The target is a CsbD-like domain-containing protein from Chloroflexota, or possibly one domain of it: MDPTKDILQGKWPELKGQVQQKWGKLTDEDIARLSGKAEEFANLLQQRYRYGRVEADMEIRNWLRHPGKERAKA

The starting antibody Fv, numbered sequentially along each chain: VH: QVQLVQSGAEVKKPGASVKVSCKVSGYTFDGYFIHWVRQAPGKGLEWMGGFFLGFDKAIYAQKFQGRVTMTEDTSTDTAYMELSSLRSEDTAVYYCATRRLGEEGGPTLVPWGQGTLVTVSS VL: QSVVTQPPSVSAAPGQKVTISCSGSSSNIGRGYVSWYQQLPGTAPKLLIYDDNKRPSGIPDRFSGSKSGTSATLGITGLQTGDEADYYCGTLDRTYDGLVFGGGTKLTVL

Computed backbone of the complex, before any changes:
Amino acid sequence: MDPTKDILQGKWPELKGQVQQKWGKLTDEDIARLSGKAEEFANLLQQRYRYGRVEADMEIRNWLRHPGKERAKA
Amino acid sequence: QVQLVQSGAEVKKPGASVKVSCKVSGYTFDGYFIHWVRQAPGKGLEWMGGFFLGFDKAIYAQKFQGRVTMTEDTSTDTAYMELSSLRSEDTAVYYCATRRLGEEGGPTLVPWGQGTLVTVSS
Amino acid sequence: QSVVTQPPSVSAAPGQKVTISCSGSSSNIGRGYVSWYQQLPGTAPKLLIYDDNKRPSGIPDRFSGSKSGTSATLGITGLQTGDEADYYCGTLDRTYDGLVFGGGTKLTVL
């Protein structure tokens, strides 16, 4: 929980450029408004993708383990 | 490519517990979450909860809160669901399924395990 | 009963079209993306439609999905006897904070 916040904040400039690979519905304006705070990111994902809050948090944590990678689709 | 193989059928008495396993194969076990869904004979699908693989974190449907425990063993790539204080109405086929995000982020359950029949009889 | 409802059964002849409805509320279908599952007798459910209207690889285009407001619809054209199955819709429900399924629809091909 806490390591996710630190990683996201600490590496945000690097990670910011990779967000749309996973979340293509986020606009450049959406991403520009994010400061690297996990709460802001989760809120945005809930708005654009209709995740539950726990699911948004976990998707961010999962993404931070392997940025730019996704599991195979069905 | 990804497959979920579940443990065999169980017969239990009321008040007992059952622990169903779900072995994941085909690629790495981490980074996603296993849902547990049950289906009573002749009835529909009922979501029980899910477990975030590699994060040791579960969410439970409110109906099962206090009776269900979902865990993992990463050394064997196996997820577990344990249901306690069994009643006859818990007789059902229990499925595990991986939750994948759709292209727009909607939850989907694919693939599914083959199901485990749990019969609770006096 | 399920907070998301489906007709208990539908039927049509081979070659014809059938639709299966899935009715919910603003807390589920109205806010979330809908998936559809096919369950052949004696088998586990199989994903048929995701994100309201998309097909996974291997699902023929005679299966289609749509959504309007708080209702979703599965369409099946060119019915085959092998389509005889139970069909379930599913989505996230914000009130129950989890997945919900419709009650299921038994399709009979006459």
């Amino acid at each position: 929980m806490d390591p996710t916040k630190d990683i996201l904040q600490g590496k945000w400039p690097e990670l910011k450029g990779q967000v749309q690979q996973k979340w293509g519905k986020l606009t450049d304006e959406d991403i520009a408004r994010l400061s690297g705070k996990a709460e802001e990111f989760a809120n945005l994902l809930q708005q654009r993708y209709r995740y539950g809050r726990v699911e948004a948090d976990m998707e961010i944590r999962n993404w931070l383990r392997h940025p730019g990678k996704e599991r195979a689709k069905a | 490519q990804v497959q979920l193989v579940q443990s065999g059928a169980e017969v239990k008495k009321p008040g007992a517990s059952v622990k169903v396993s779900c072995k994941v194969s085909g690629y790495t076990f981490d980074g996603y979450f296993i849902h547990w869904v049950r289906q009573a004979p002749g009835k529909g699908l009922e979501w029980m909860g899910g477990f975030f693989l590699g994060f040791d974190k579960a969410i439970y449907a409110q109906k099962f809160q206090g009776r269900v425990t979902m865990t993992e063993d990463t050394s064997t790539d196996t997820a577990y669901m344990e249901l306690s204080s069994l009643r006859s109405e818990d007789t059902a086929v229990y499925y595990c399924a991986t939750r994948r995000l759709g292209e727009e982020g909607g939850p989907t359950l694919v693939p599914w395990g083959q199901g485990t029949l749990v019969t609770v009889s006096s | 009963q399920s907070v998301v409802t489906q007709p208990p059964s539908v039927s049509a002849a081979p070659g014809q079209k059938v639709t299966i409805s899935c009715s919910g509320s603003s807390s589920n279908i109205g806010r979330g993306y809908v998936s559809w599952y096919q369950q052949l007798p004696g088998t586990a459910p199989k994903l048929l439609i995701y994100d309201d209207n998309k097909r996974p690889s291997g699902i023929p285009d005679r299966f289609s999905g749509s959504k309007s407001g708080t209702s979703a619809t599965l369409g099946i054209t060119g019915l085959q006897t092998g389509d005889e199955a139970d069909y379930y819709c599913g989505t996230l429900d914000r009130t129950y904070d989890g997945l919900v399924f419709g009650g299921g629809t038994k399709l009979t091909v006459l």

All structures and outcomes here are predictions from a computational model, not measurements.

The first step, heavy R99H in CDR-H3, scored below the starting design. Arg99 had formed salt bridges with the target's helical Glu55 and Glu59, and the variant could not be placed reliably. Histidine, shorter and mostly neutral, probably could not stand in at this acidic patch.

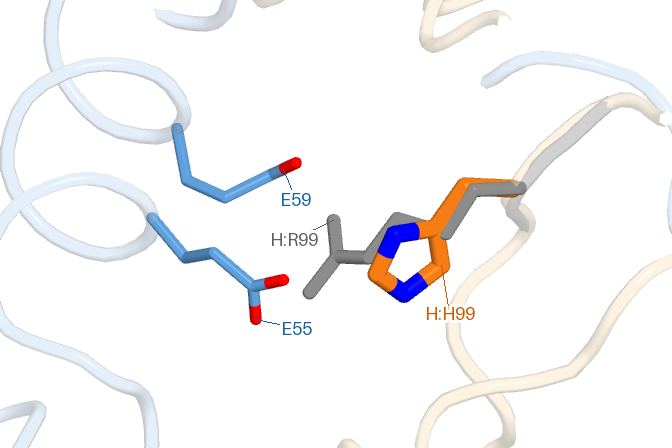
Heavy R99H laid onto the earlier pose beside target Glu55 and Glu59, with the old side chain gray, the new one orange and target residues blue. The close-ups each come from a single predicted structure, whose polar contacts are dashed; the discussion ignores those that don't recur across predictions.

Heavy G105S, also in CDR-H3, left the ranking about level. Glycine had grazed target Tyr49 and Tyr51, whereas serine grazed Lys25 in a shifted pose. Gains elsewhere, including light Tyr33 against target Tyr49, may have offset losses such as heavy Asp30's salt bridge to target Arg65.

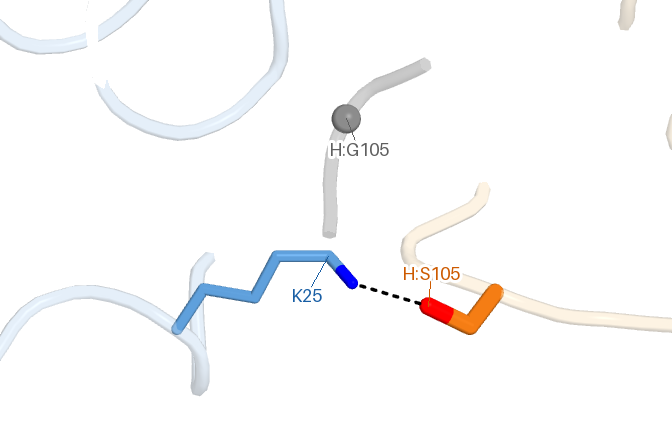
Heavy G105S near target Lys25, with the old binder laid onto the new pose.

With heavy F52H in CDR-H2, the modelled interface deteriorated sharply. Phe52 had rested on the target's helical Val54 and Met58, and no dependable pose emerged without it. A polar imidazole was probably a poor cover for these hydrophobic side chains.

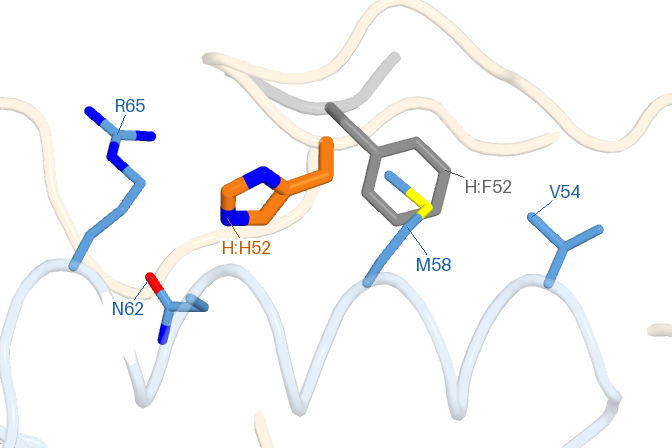
Heavy F52H with target Val54, Met58, Asn62 and Arg65.

Heavy F55D, in the same loop, ranked lower. Phe55 had lain along the target helix against Met58, Arg61, Asn62 and Arg65, and the variant's placement was uncertain. Although aspartate complements arginine in charge, it apparently could not replace the ring's broad packing surface.

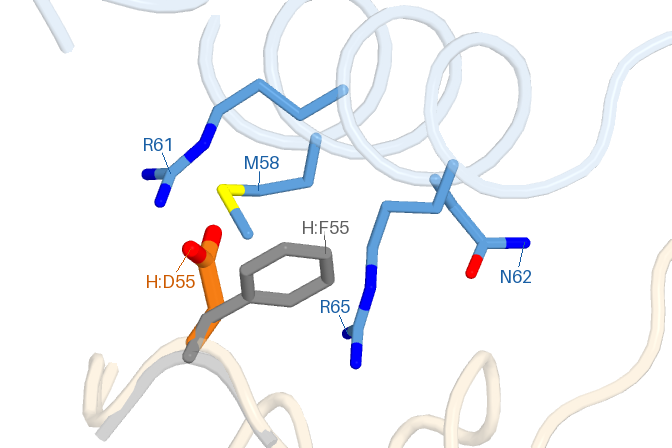
Heavy F55D laid onto the earlier pose, with target Met58, Arg61, Asn62 and Arg65.

Heavy E103A in CDR-H3 was predicted to bind better and became the reference. The glutamate had made no consistent contact, while alanine's backbone hydrogen-bonded to target Tyr51. Heavy Gly102 gained a backbone hydrogen bond to target Glu59, and heavy Leu101 exchanged target Tyr51 for Asn62. Shedding an unpaired charge may have let the loop settle near the acidic patch.

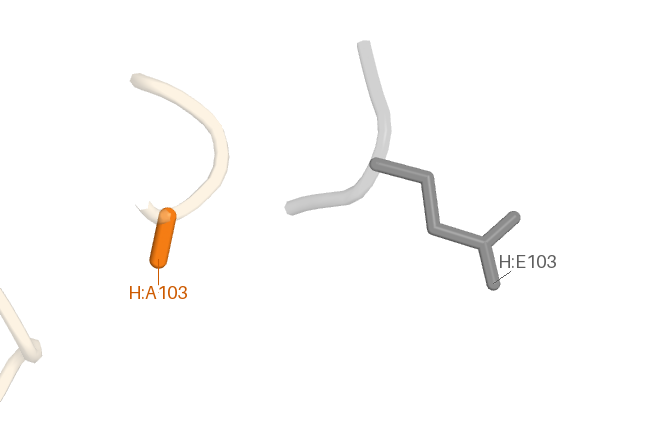
Heavy E103A, with the old binder laid onto the new pose and no target residue close enough to draw.

The next step, heavy R99Q, scored below the reference. The salt bridges to target Glu55 and Glu59 disappeared, and glutamine only brushed Met58. The pose shifted, taking heavy Phe52 off target Val54 and heavy Phe55 off Met58. As with histidine, the missing positive charge seemed the likeliest cause.

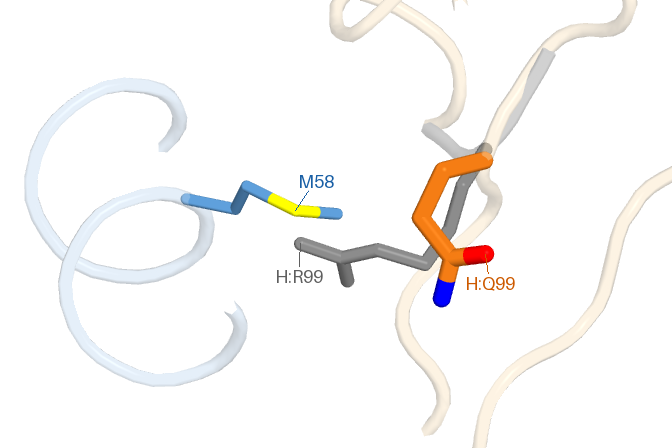
Heavy R99Q near target Met58, with the old binder laid onto the new pose.

Heavy F33N in CDR-H1 ranked far lower. Phe33 had only skimmed target Glu55 in the reference, yet the variant had no convincing pose. So slight a contact did not explain the drop; nonpolar bulk here may have supported the neighbouring loops.

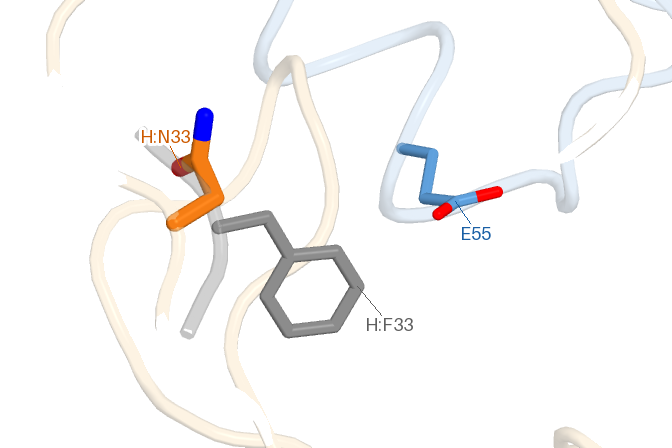
Heavy F33N laid onto the earlier pose beside target Glu55.

Light Y33F in CDR-L1 made little difference to the ranking. Phenylalanine kept the packing against target Tyr49 and Arg50 but lost the hydrogen bonds to Lys25 and the Arg48 backbone. The hydroxyl seemed dispensable, though a new bond from light Arg94 to the target's Tyr51 backbone may have compensated.

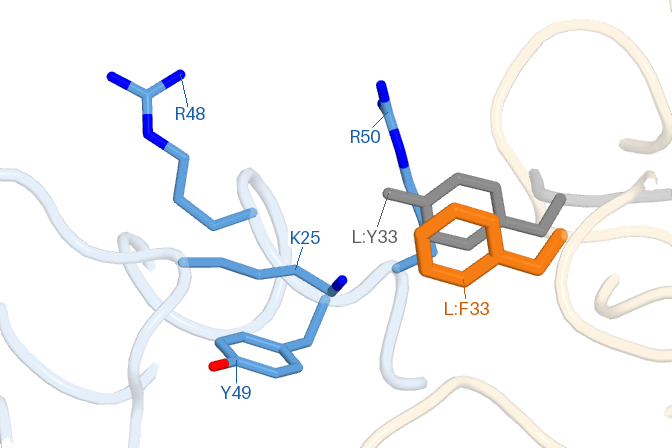
Light Y33F with target Lys25, Arg48, Tyr49 and Arg50.

The modelled interface improved with light R31A in CDR-L1, which was carried forward. Arg31 had made a backbone hydrogen bond to Arg50 in a target loop, which alanine merely grazed, while light Leu92 gained packing against target Gly52. Removing a positive charge beside a target arginine plausibly outweighed the lost bond.

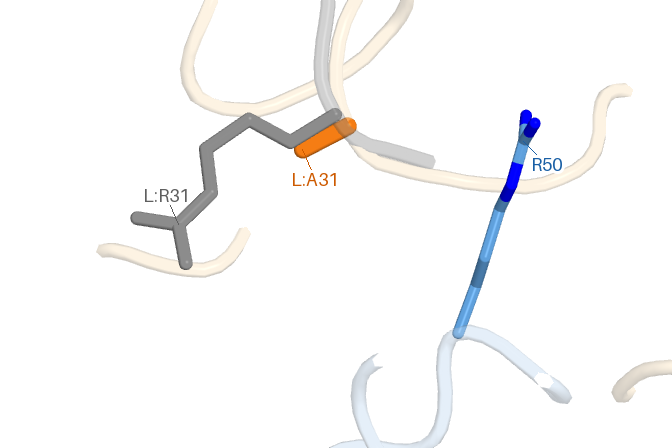
Light R31A beside target Arg50.

Heavy I59W in CDR-H2, combined with heavy R99H, scored far below the reference. Tryptophan lay against target Val54 as isoleucine had, and histidine hydrogen-bonded to Glu55 but formed no salt bridges. Heavy Phe52 lost target Val54 and Glu55, and heavy Phe55 lost Met58. R99H had already been unfavorable alone, but tryptophan's share could not be separated.

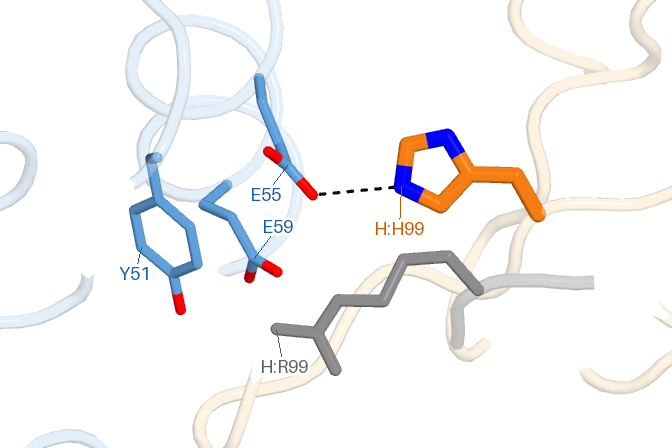
Heavy R99H with target Tyr51, Glu55 and Glu59.

Heavy L101I in CDR-H3 together with light Y33G was predicted to bind worse. Isoleucine kept target Glu59 but lost Asn62, while glycine gave up the Arg48 backbone bond and the packing on Tyr49 and Arg50. New salt bridges, heavy Asp30 to target Arg71 and light Asp51 to target Arg50, evidently fell short. Either change could have been responsible.

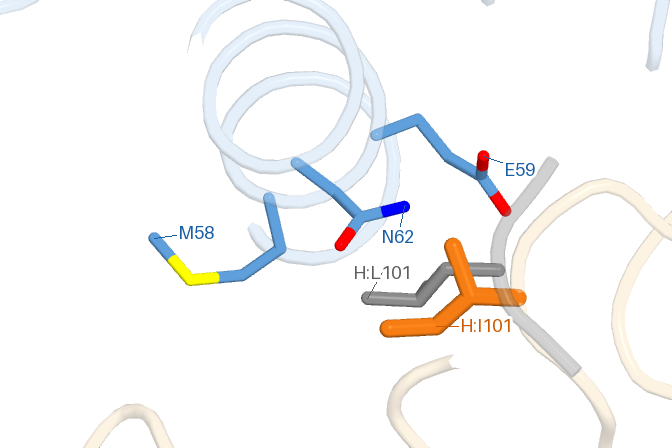
Heavy L101I with target Met58, Glu59 and Asn62.

Pairing heavy F52N with heavy K57H in CDR-H2 ranked far lower. Phe52 and Lys57 had both covered target Val54 and Met58, with Phe52 also reaching Glu55, and the variant found no trustworthy pose. This echoed the earlier polar replacement of Phe52, although K57H may have contributed.

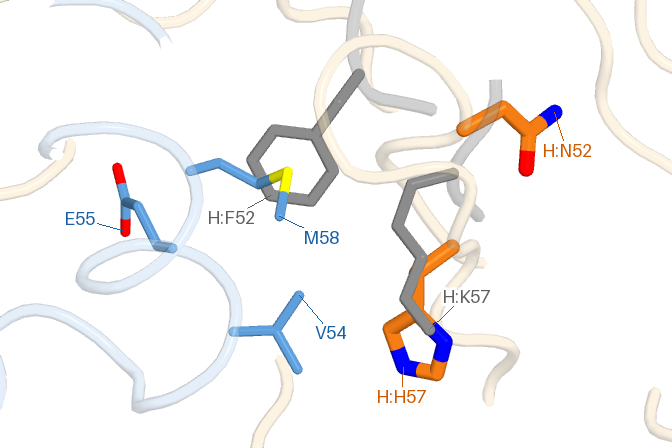
Heavy F52N and K57H laid onto the earlier pose, with target Val54, Glu55 and Met58.

Heavy G105S, tried on the current reference, again scored about the same. Glycine had skirted target Lys25, Tyr49 and Tyr51, and serine stayed at the fringe of the tyrosines. Its hydroxyl apparently found nothing useful to do.

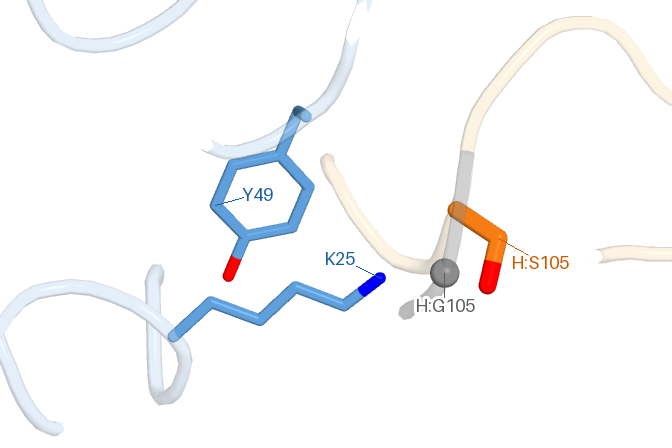
Heavy G105S near target Lys25 and Tyr49.

Light D97Y in CDR-L3 was predicted to bind much worse. Asp97 had sat against target Gly52 and hydrogen-bonded to the backbone of Arg53 and Val54, where the helix begins. The variant's pose was unresolved. A small carboxylate suits the exposed amides at a helix start, which a bulky tyrosine probably could not cap.

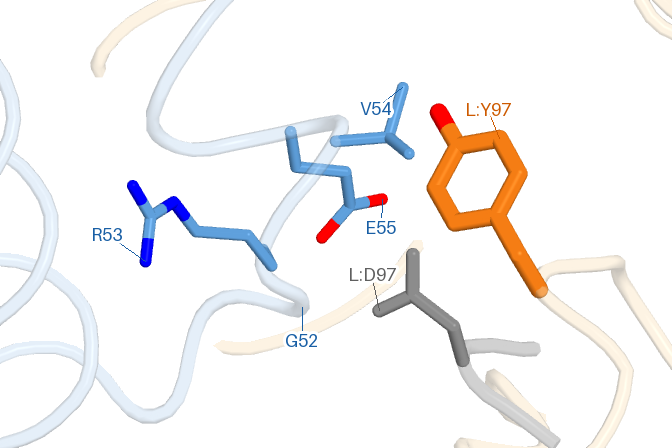
Light D97Y with target Gly52, Arg53, Val54 and Glu55.

Heavy F33I with heavy G105S scored above the reference and replaced it. Isoleucine packed against target Glu55 as phenylalanine had, and serine remained peripheral. Heavy Leu101 gained target Glu55, and heavy Glu104 bonded to the backbone of target Gly24 and Lys25. G105S alone had been neutral, which pointed to Ile33 or the combination. Unlike asparagine, isoleucine stayed hydrophobic, and its compactness may have helped CDR-H3 settle.

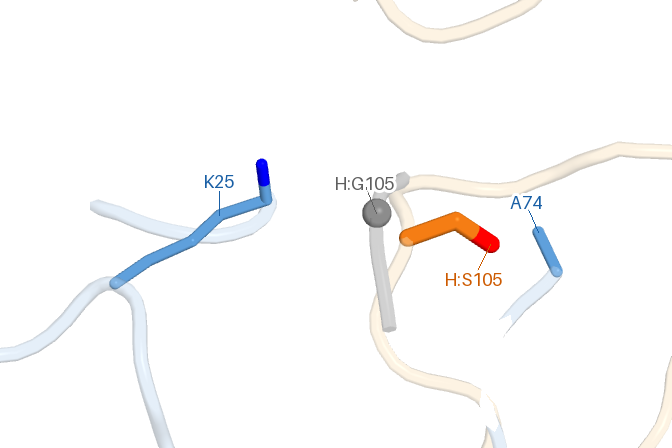
Heavy G105S with target Lys25 and Ala74.

The modelled interface deteriorated with heavy R100L in CDR-H3. Either residue only brushed target Glu59, but heavy Arg99 lost its salt bridge to that glutamate, heavy Leu101 left target Glu55, and light Tyr33 left target Lys25. Arg100 may have acted indirectly, through loop shape or charge.

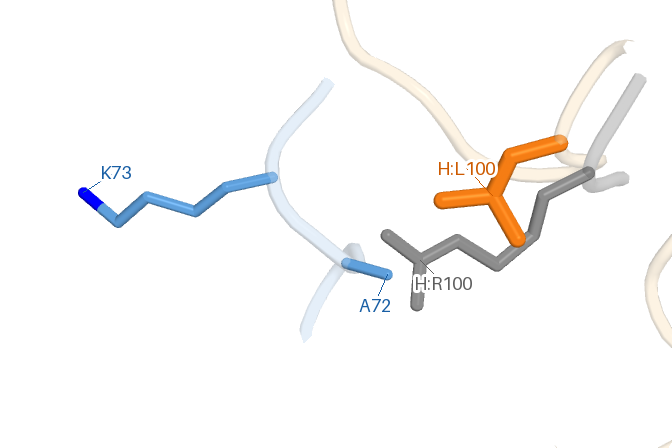
Heavy R100L with target Ala72 and Lys73.

Heavy F55Y plus light D97I ranked lower. Tyrosine preserved the packing along the target helix and added a hydrogen bond to Asn62. Isoleucine made no lasting contact, forfeiting target Gly52 and the Arg53 backbone bond. That loss fitted the D97Y result, but neither change was tested alone.

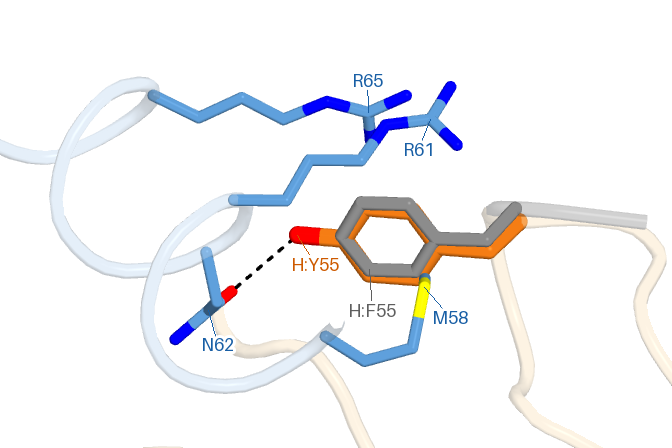
Heavy F55Y with target Met58, Arg61, Asn62 and Arg65.

Light K54T in CDR-L2 scored below the reference. Lys54 had sat near the like-charged target Lys25, and threonine made no stable contact, so relief might have been expected. Instead, heavy Arg99 lost its bridge to target Glu59, heavy Leu101 left target Glu55, and heavy Glu104 lost its bond to the target's Lys25 backbone. The local contacts did not explain why.

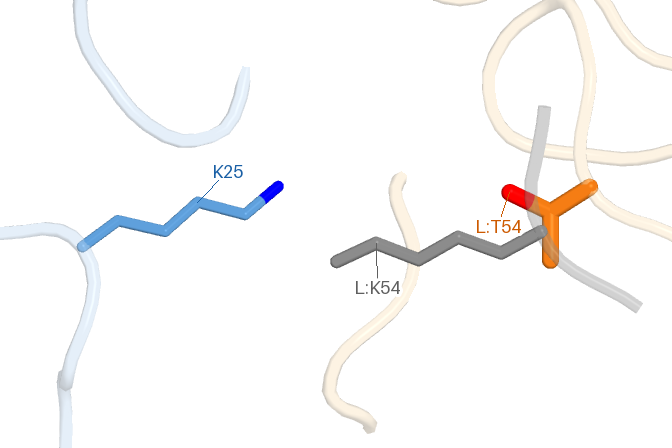
Light K54T near target Lys25.

The best design carried heavy F33I, E103A and G105S with light R31A, and ranked far higher than the start, with moderate confidence in its predicted interface: VH: QVQLVQSGAEVKKPGASVKVSCKVSGYTFDGYIIHWVRQAPGKGLEWMGGFFLGFDKAIYAQKFQGRVTMTEDTSTDTAYMELSSLRSEDTAVYYCATRRLGAESGPTLVPWGQGTLVTVSS VL: QSVVTQPPSVSAAPGQKVTISCSGSSSNIGAGYVSWYQQLPGTAPKLLIYDDNKRPSGIPDRFSGSKSGTSATLGITGLQTGDEADYYCGTLDRTYDGLVFGGGTKLTVL

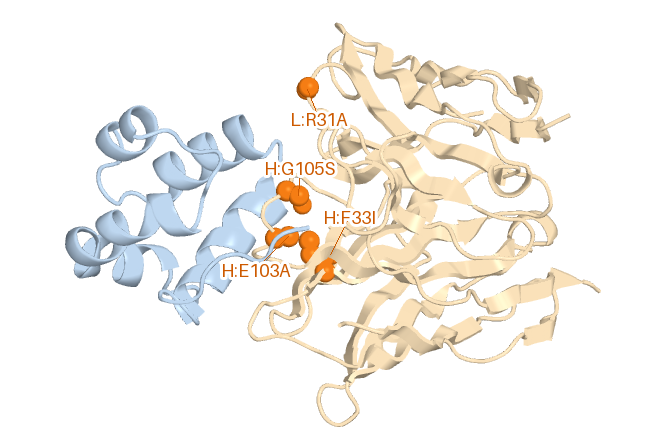
The final complex, with the target pale blue, the binder pale orange and side chains differing from the start as orange spheres.

Overall, the predictions favored a binder anchored on the target helix running from Arg53 to Arg65. Its Val54 and Met58 surface was best served by phenylalanines at heavy 52 and 55, its Glu55 and Glu59 by arginine at heavy 99, and its starting backbone by aspartate at light 97. Heavy 33 suited a hydrophobic residue, with isoleucine in the best design, and light 33 accepted either tyrosine or phenylalanine against target Tyr49 and Arg50.

The predictions also favored alanine over the unpaired glutamate at heavy 103 and over the arginine at light 31. They disfavored histidine or small polar residues in place of the heavy-chain phenylalanines, loss of the charge at heavy 99, and bulk at light 97. Removing charges was no general remedy: heavy Arg100 and light Lys54 looked expendable from their contacts, yet replacing either was predicted to weaken binding.